Designing a minibinder against a TFIIS central domain

A tryptophan on a helix of the target, a TFIIS central domain-containing protein from Amniota, lay at the middle of the binding site, with two phenylalanines and a valine nearby. The starting design, a 78-residue minibinder, covered this patch with its first and third helices.

Target sequence: MRRHLDPEVACLAKEVRTEWKTFFEKHLDRPSIEVRSDPKTESFRKNAQKLLSEALELKMDHLLVENIERETFHLCSRLINGPYRRTVRALVFTLKHRAEIREQVKSGALPVGTFVQTHKK

Starting binder: SPDEEVMNIFIDIMMELALEVVRKKEKISDKMIDKYGKKLDKAAKSDKARKRHRRLFKIFLKHEDYFLGHFKAVLERN

Computed backbone of the complex, before any changes:
């Protein structure tokens, strides 16, 4: 019997499930009521996505770009505030200047949630 | 919720695919795409769920390097 592997397997599945679910959240069929962003908020978010996409050398609509920005926005209380702006700046700077971290983010070795949380300003 | 069930089924099947990739030490093949596409179709409890699974599968395949990389990194840590 492989009891010591069963808890380890359950832990792995939970970790994978949590991370992968974040990438597909916007593609689920959601209730018709959605939190509406004002045009100014959307403009700031699009600009953050542009900066992240340039740093990652990916297109703006790439899921990784969208997910990094969405996690940052949610972490900063869904507001375009000081912490949001500072965190976006920190993420972009790291992605531009730390090639090893950039590749870890692009490959999935550094999960998006961890990457964003460790850069929260 | 029904949306959460659809997602959980999808992710479970994608983890099965990722395990096969790791065991065979090869990239996702056309054979695997057919196999797991059929698994998703069979697991879908409605036409709406089946369409959702197919859309999610296309996205997974488009970003396979990320998902497989993350899966492998999790395995290597444990």
């Amino acid at each position: 019997m492989r009891r010591h592997l069963d808890p380890e397997v359950a832990c792995l599945a939970k970790e994978v499930r949590t991370e992968w679910k974040t990438f597909f959240e916007k593609h689920l069929d959601r209730p018709s009521i959605e939190v509406r962003s004002d045009p100014k908020t959307e403009s700031f978010r699009k600009n953050a996505q542009k900066l992240l996409s340039e740093a990652l050398e990916l297109k703006m609509d790439h899921l990784l770009v969208e997910n990094i920005e969405r996690e940052t926005f949610h972490l900063c209380s869904r507001l375009i505030n000081g912490p949001y702006r500072r965190t976006v700046r920190a993420l972009v700077f790291t992605l531009k200047h730390r090639a090893e971290i950039r590749e870890q983010v692009k490959s999935g070795a550094l999960p998006v949630g961890t990457f964003v949380q460790t850069h929260k300003k | 919720s029904p949306d959460e069930e659809v997602m959980n089924i999808f992710i479970d099947i994608m983890m099965e695919l990722a395990l096969e990739v790791v065991r065979k030490k090869e990239k996702i093949s056309d054979k695997m795409i057919d196999k797991y596409g059929k698994k998703l179709d069979k697991a879908a409890k409605s036409d709406k769920a089946r369409k959702r699974h197919r859309r999610l599968f296309k996205i997974f395949l488009k970003h396979e390097d990320y998902f497989l990389g993350h899966f492998k990194a999790v395995l290597e840590r444990n």

All structures and outcomes here were computed by a predictive model, not measured in an assay. Each variant was made by editing the baseline, meaning the best binder so far, and was compared with it.

1. His70→Tyr and Leu75→Lys were made together in helix 3. Binder His70 lay against target Val16, Glu19, Gly108 and Pro111 and hydrogen-bonded to the central Trp20, while binder Leu75 only grazed target Leu12. With both edits, binding was expected to decrease relative to the baseline. The variant could not be placed reliably on the target. The larger tyrosine may have crowded the space between the target's helix and loop, but the two edits could not be separated.

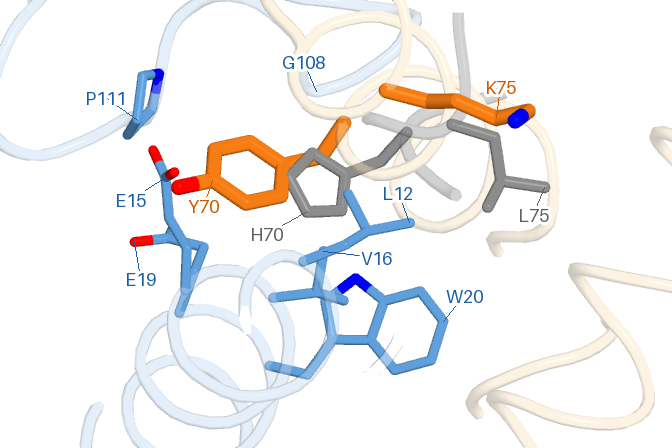
His70→Tyr and Leu75→Lys, with old side chains gray, new ones orange, and target residues including Leu12, Val16, Glu19 and Trp20 blue. In every panel, a dashed line is a polar contact in that particular model; a bond that most other predictions lack is treated as absent in the text.

2. Asn78→Glu changed the binder's last residue, which rested on target Leu12. The variant's affinity was estimated to be lower than that of the baseline. The glutamate still touched Leu12 but sat close to target Glu8, so repulsion between the two negative charges was the likely cost.

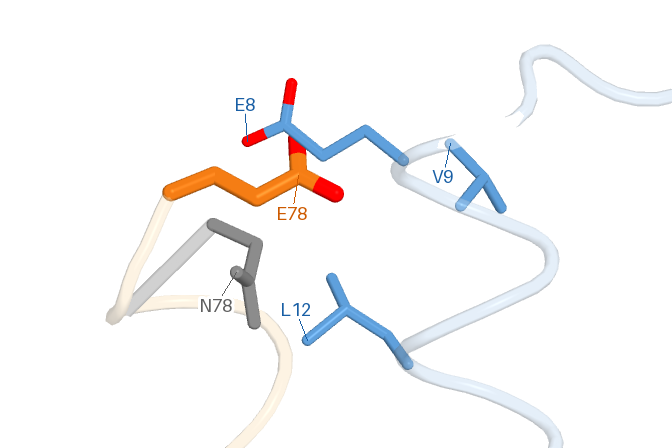
Asn78→Glu beside target Glu8, Val9 and Leu12.

3. Asp65→Asn removed a charge from a helix 3 residue that just brushed target Ser107. The variant's predicted binding paralleled the baseline, and the edit was not kept. Asparagine made the same faint contact, and binder His70 gained a backbone-to-backbone hydrogen bond with Ser107. The charge apparently mattered little in this setting.

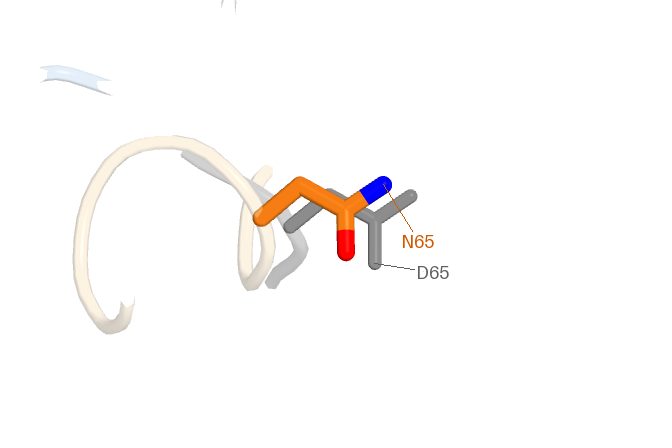
Asp65→Asn, with no target residue near enough to be drawn.

4. Arg55→Gln and Tyr66→Gln came as a pair in helix 3. Binder Arg55 scarcely reached target His27, whereas Tyr66 hydrogen-bonded to target Glu19 and nestled against Phe23, Leu64 and Gly108. What the pair did was reduce predicted binding. No dependable bound arrangement emerged. Loss of the well-connected tyrosine ring seemed the likelier cause, although this variant did not isolate it.

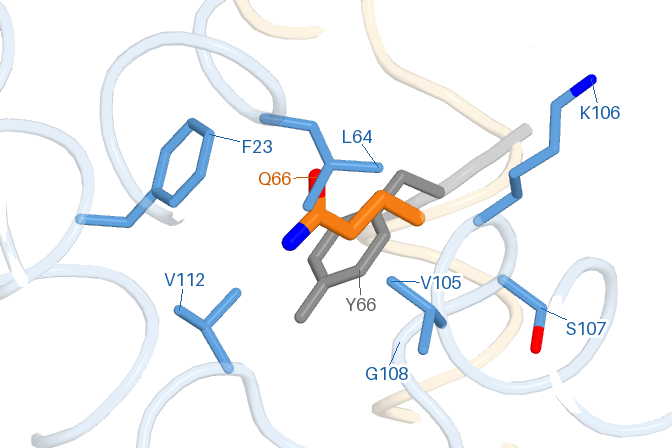
Tyr66→Gln among target residues including Phe23, Leu64, Gly108 and Val112.

5. Phe71→Trp enlarged a helix 3 ring that sat against target Val16 and Trp20. With this edit, binding was expected to fall below the baseline. The binder's position became uncertain, leaving no new contacts to interpret. The space beside Trp20 was probably shaped for a single ring and accommodated the broader indole poorly.

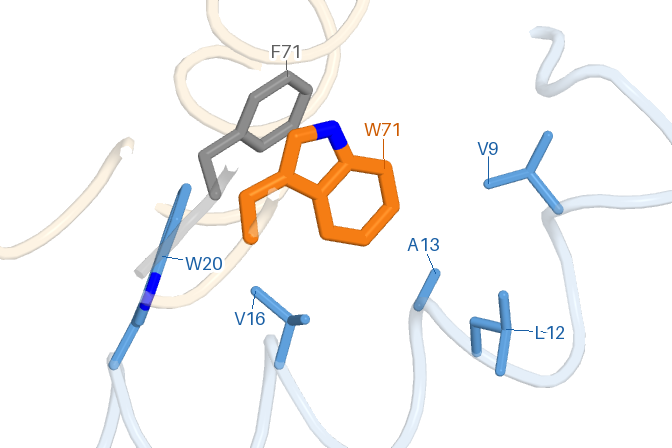
Phe71→Trp near target Leu12, Ala13, Val16 and Trp20.

6. Asp12→Gln neutralized a helix 1 residue that formed a salt bridge with target Arg17. The estimated affinity was close to that of the baseline, which stayed in place. Glutamine made only glancing contact with Arg17. The bridge therefore seemed to contribute little, as is common for charge pairs that must compete with surrounding water.

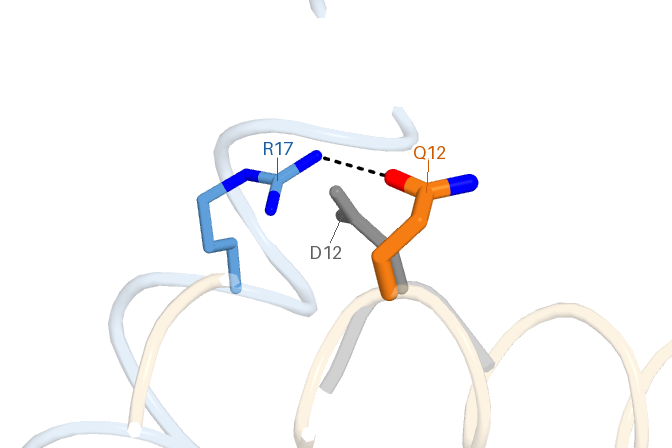
Asp12→Gln opposite target Arg17.

7. Tyr66→Ala, made alone, cut away the binder ring that met target Phe23, Leu64 and Gly108, from a residue that also hydrogen-bonded to Glu19. In modelled binding, the variant underperformed the baseline. It had no convincing placement on the target. Since a methyl group can neither fill the ring's space nor offer a hydroxyl, tyrosine appeared to be an anchor, a reading that also fitted variant 4.

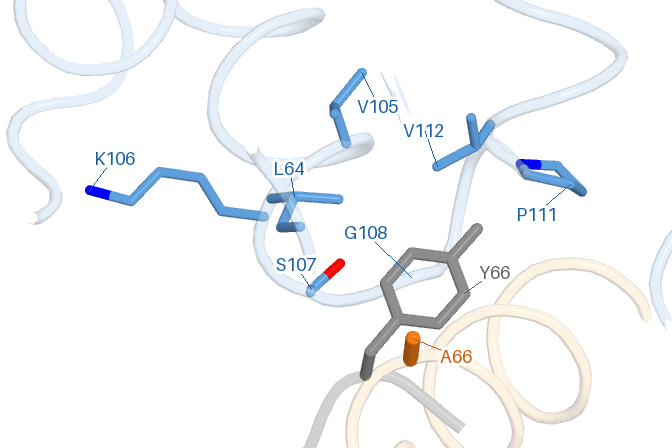
Tyr66→Ala with target residues including Leu64, Gly108, Pro111 and Val112.

8. Gly69→Ala and Glu76→Asp were combined in helix 3. Binder Gly69 skimmed target Ser107 and Gly108, and Glu76 had no lasting contact with the target. The computed effect was to reduce binding. Neither new residue held a contact, and the binder shifted: its His63 met target Phe23, but its Tyr66 lost target Leu64 and Gly108, and its His70 also lost Gly108. The added methyl may have hindered close approach to the target's loop, though the aspartate could have contributed.

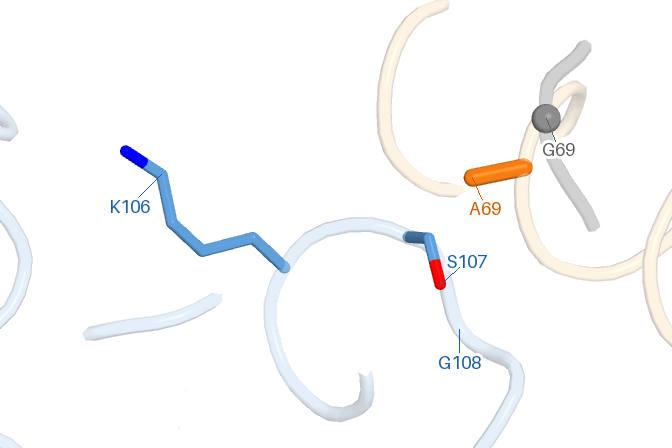
Gly69→Ala facing target Lys106, Ser107 and Gly108.

9. Phe67→His replaced a helix 3 ring lodged among target Trp20, Phe23 and Phe24. Binding was expected to decrease relative to the baseline once this edit was made. The prediction did not settle on a trustworthy complex. Histidine's ring nitrogens favor hydrogen-bonding partners, so burying them in this largely nonpolar cluster was probably costly.

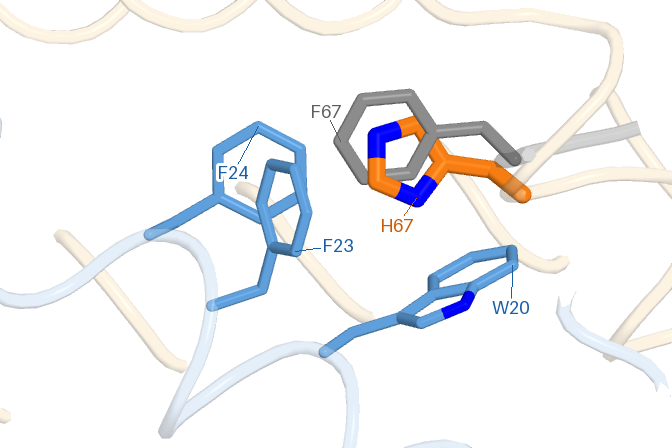
Phe67→His among target Trp20, Phe23 and Phe24.

10. Asp3→Lys reversed a charge near the start of helix 1, where the aspartate made no consistent contact with the target. Affinity was estimated to be about that of the baseline, and the edit was left behind. Lysine only just reached target Leu28, suggesting that the position was too peripheral for its charge to matter much.

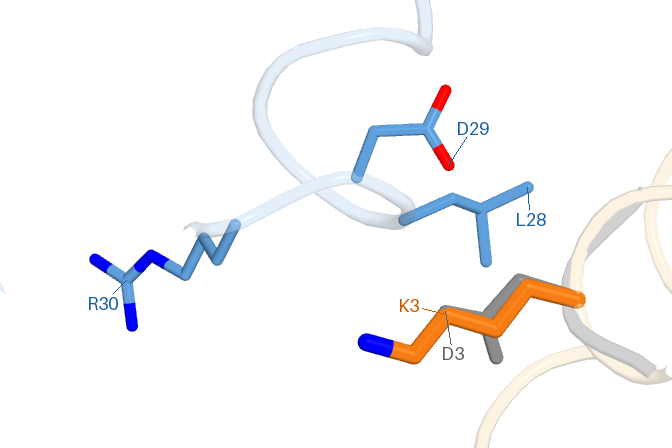
Asp3→Lys near target Leu28, Asp29 and Arg30.

11. Phe67→Leu exchanged the binder ring that touched target Trp20, Phe23 and Phe24 for a smaller, branched side chain. The variant's predicted binding outperformed the baseline, and it became the new baseline. Leucine kept all three aromatic partners and added a hydrogen bond from its backbone to Trp20. Binder His63 gained target Phe23, and binder Tyr66 reached target Val112 and bonded to its backbone, although binder His70 lost its Val16 contact and its bond to Trp20. A compact nonpolar residue may have let helix 3 seat more favorably.

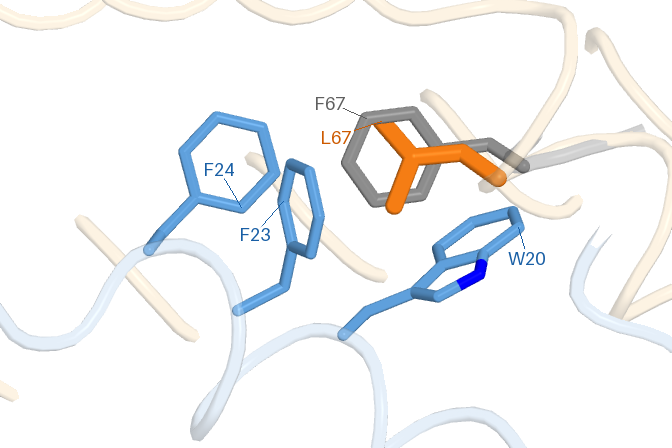
Phe67→Leu among target Trp20, Phe23 and Phe24.

12. Arg55→Lys and Asp65→Asn were made together in helix 3. In this baseline, binder Arg55 had no persistent target contact, and Asp65 lightly touched target Lys106 and Ser107. What the pair did was boost predicted binding, and both edits were carried forward. Binder Asn65 hydrogen-bonded to the backbone of Lys106, while Lys55 grazed target His27. Binder His70 regained target Val16 but lost a bond to the Gly108 backbone, and binder Arg52 left target Leu28. The asparagine's new bond was a plausible benefit, but that edit alone had made little difference on the earlier baseline, so neither edit could take the credit.

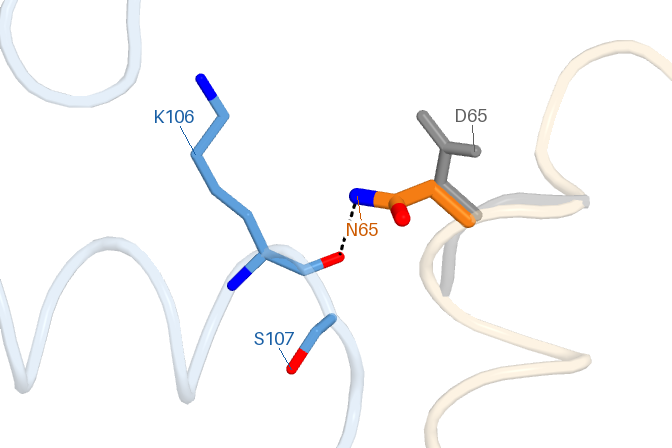
Asp65→Asn beside target Lys106 and Ser107.

13. Ala18→Val added bulk in helix 1, where alanine lay just within reach of target Trp20. With this edit, binding was expected to drop far below the baseline. Valine made fuller contact with Trp20, so the contacts alone did not explain the loss. Its branching next to the backbone may have strained the helix or crowded the tryptophan.

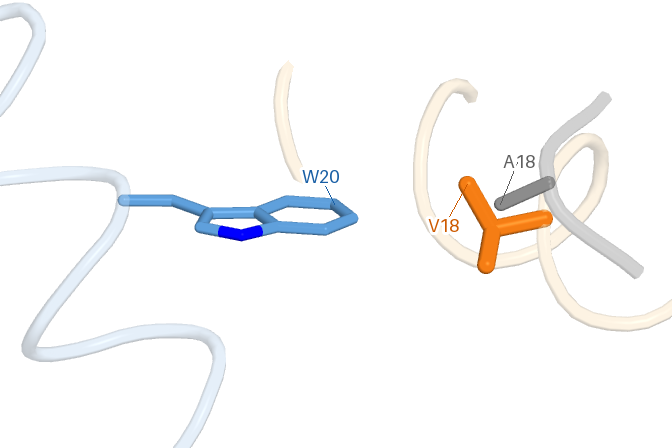
Ala18→Val next to target Trp20.

14. Gly69→Leu put a large side chain where binder helix 3 passed lightly over target Ser107 and Gly108. The variant's affinity was estimated to be far lower than that of the baseline. Leucine found no stable partner. Binder Asn65 and Asn8 lost their hydrogen bonds to target Lys106 and Lys21, respectively. Target Leu28 traded binder Met7 for Arg52 and Lys55, and binder His70 bonded to target Trp20 again. Together with variant 8, this suggested that a side chain at position 69 disturbed the seating of the binder.

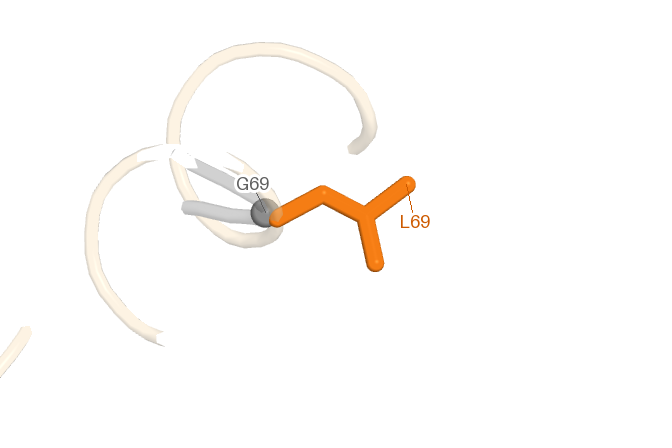
Gly69→Leu, with the old binder laid onto the new pose and no target residue near enough to be drawn.

15. Val74→Ile added one carbon to a helix 3 residue resting against target Leu12, Glu15 and Val16. Its computed binding underperformed the baseline. Isoleucine touched the same residues, so the contacts offered no explanation. Valine may already have filled the available room.

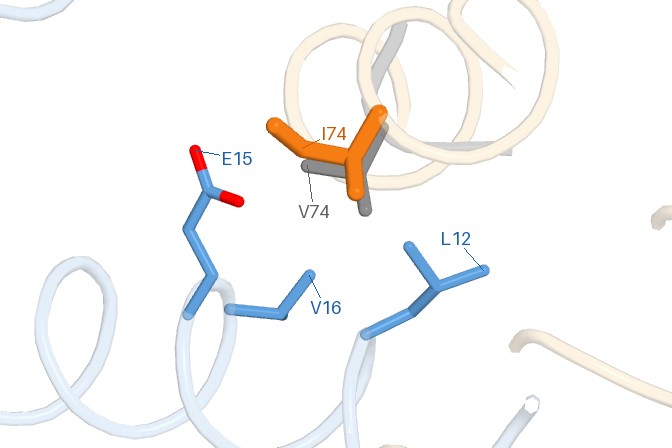
Val74→Ile against target Leu12, Glu15 and Val16.

16. Phe60→Glu placed an acid in helix 3 where a ring had leaned on target Trp20 and Phe24. The predicted effect was to reduce binding sharply. No reliable bound position was found. The edit probably imposed two costs, removing nonpolar packing and pushing a negative charge toward aromatic rings that could not make up for its lost water.

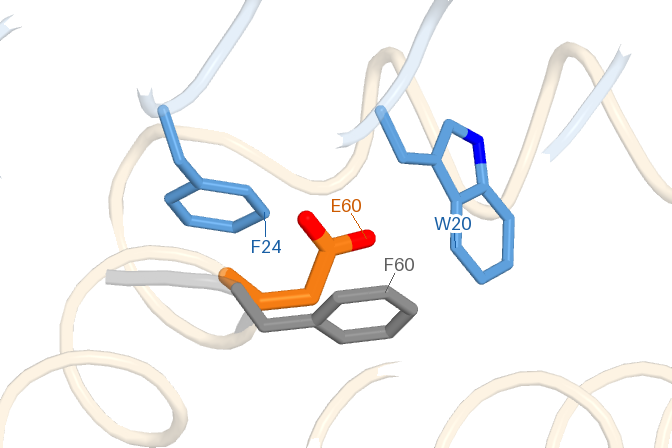
Phe60→Glu near target Trp20 and Phe24, with the variant laid onto the earlier design's pose.

17. Phe71→Ile substituted a branched aliphatic chain for the binder ring beside target Val16 and Trp20. Binding was expected to decrease greatly relative to the baseline. Isoleucine retained both partners, so no lost contact accounted for the drop. With the larger tryptophan also disfavored, the position seemed to need phenylalanine's size and flat shape as well as its nonpolar character.

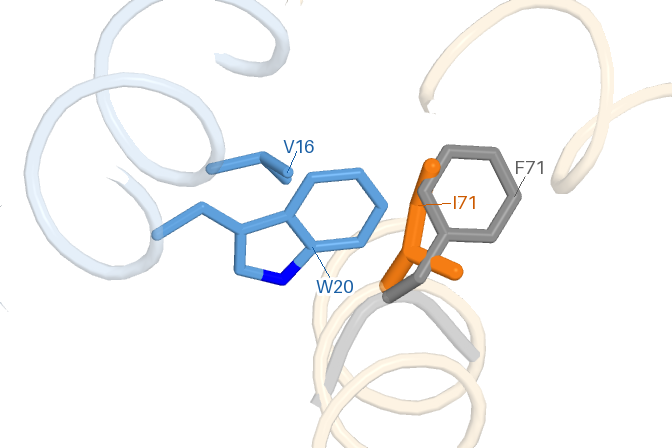
Phe71→Ile beside target Val16 and Trp20.

18. Ile11→Trp introduced a large aromatic group in helix 1, where isoleucine contacted target Arg17 and Trp20 in the current baseline. The variant's affinity was estimated to be far higher, and it became the baseline. Tryptophan kept those partners and extended across target Lys21, Phe24 and Leu28. Binder Ala18 settled against target Trp20, and binder His70 recovered its bond to the target's Gly108 backbone. In exchange, binder Asn8 lost its bond to Lys21, and binder Phe10 and Phe71 parted from target Phe24 and Trp20, respectively. The broad indole probably outweighed these losses by covering more of the target helix.

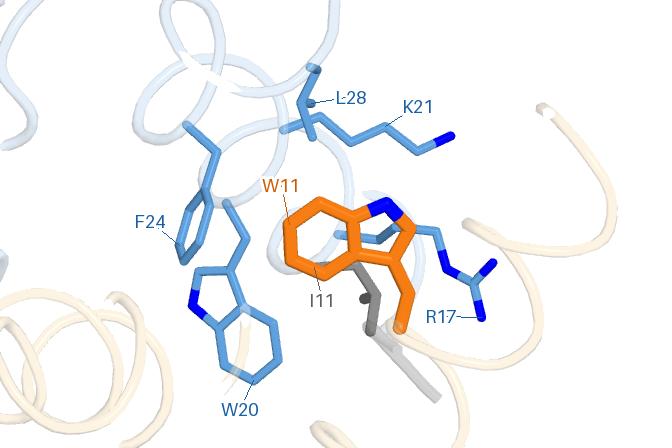
Ile11→Trp along target Arg17, Trp20, Lys21, Phe24 and Leu28.

19. Leu67→Met put an unbranched chain in place of the binder leucine that touched target Trp20, Phe23 and Phe24 and bonded through its backbone to Trp20. The variant's predicted binding underperformed the baseline, so leucine stayed. Methionine preserved those interactions. Farther away, binder Arg52 gained a salt bridge with target Asp29, while binder Met7 and Trp11 both lost target Leu28. The more flexible side chain may have supported a less favorable seating across the interface.

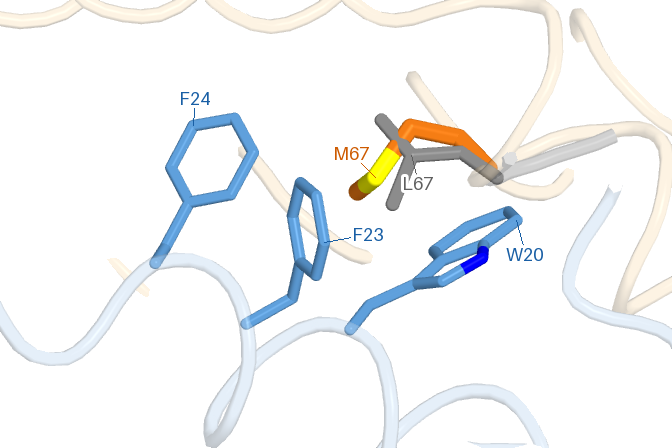
Leu67→Met among target Trp20, Phe23 and Phe24.

The best design overall was variant 18, which carried Ile11→Trp, Arg55→Lys, Asp65→Asn and Phe67→Leu. Its interface was modelled with confidence, and its predicted binding was far better than that of the starting design.

Final binder: SPDEEVMNIFWDIMMELALEVVRKKEKISDKMIDKYGKKLDKAAKSDKARKRHRKLFKIFLKHENYLLGHFKAVLERN

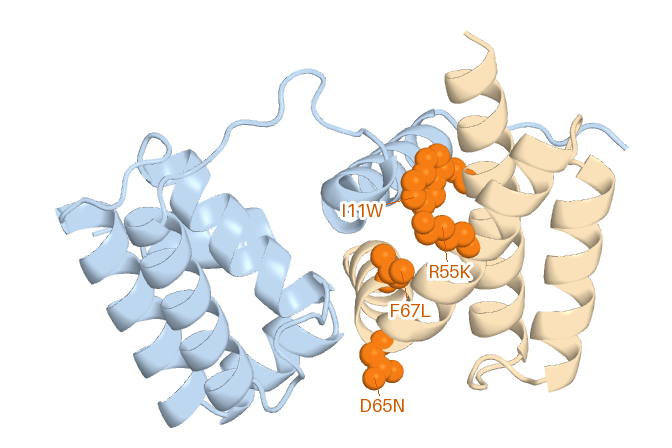
The whole final complex, with the target pale blue, the binder pale orange, and side chains that differ from the start as orange spheres.

Taken together, the predictions favored a binder that surrounded target Trp20, Phe23 and Phe24 with nonpolar side chains of well-matched shape. On the binder, that meant a broad tryptophan at position 11, a compact leucine at 67, and phenylalanines at 60 and at 71, the latter resting on target Val16. Binder Tyr66 linked this patch to target Glu19 and Val112 through packing and hydrogen bonds. Binder His70 and Asn65 bonded to the target backbone from Lys106 to Gly108, although their separate contributions were not established.

The predictions also favored small residues where the binder passed close to the target: alanine at 18, glycine at 69 and valine at 74. They disfavored added bulk at those positions, polar or charged groups in the aromatic cluster, and an acid at binder position 78 near target Glu8. Changes of charge at binder positions 3 and 12 made little predicted difference.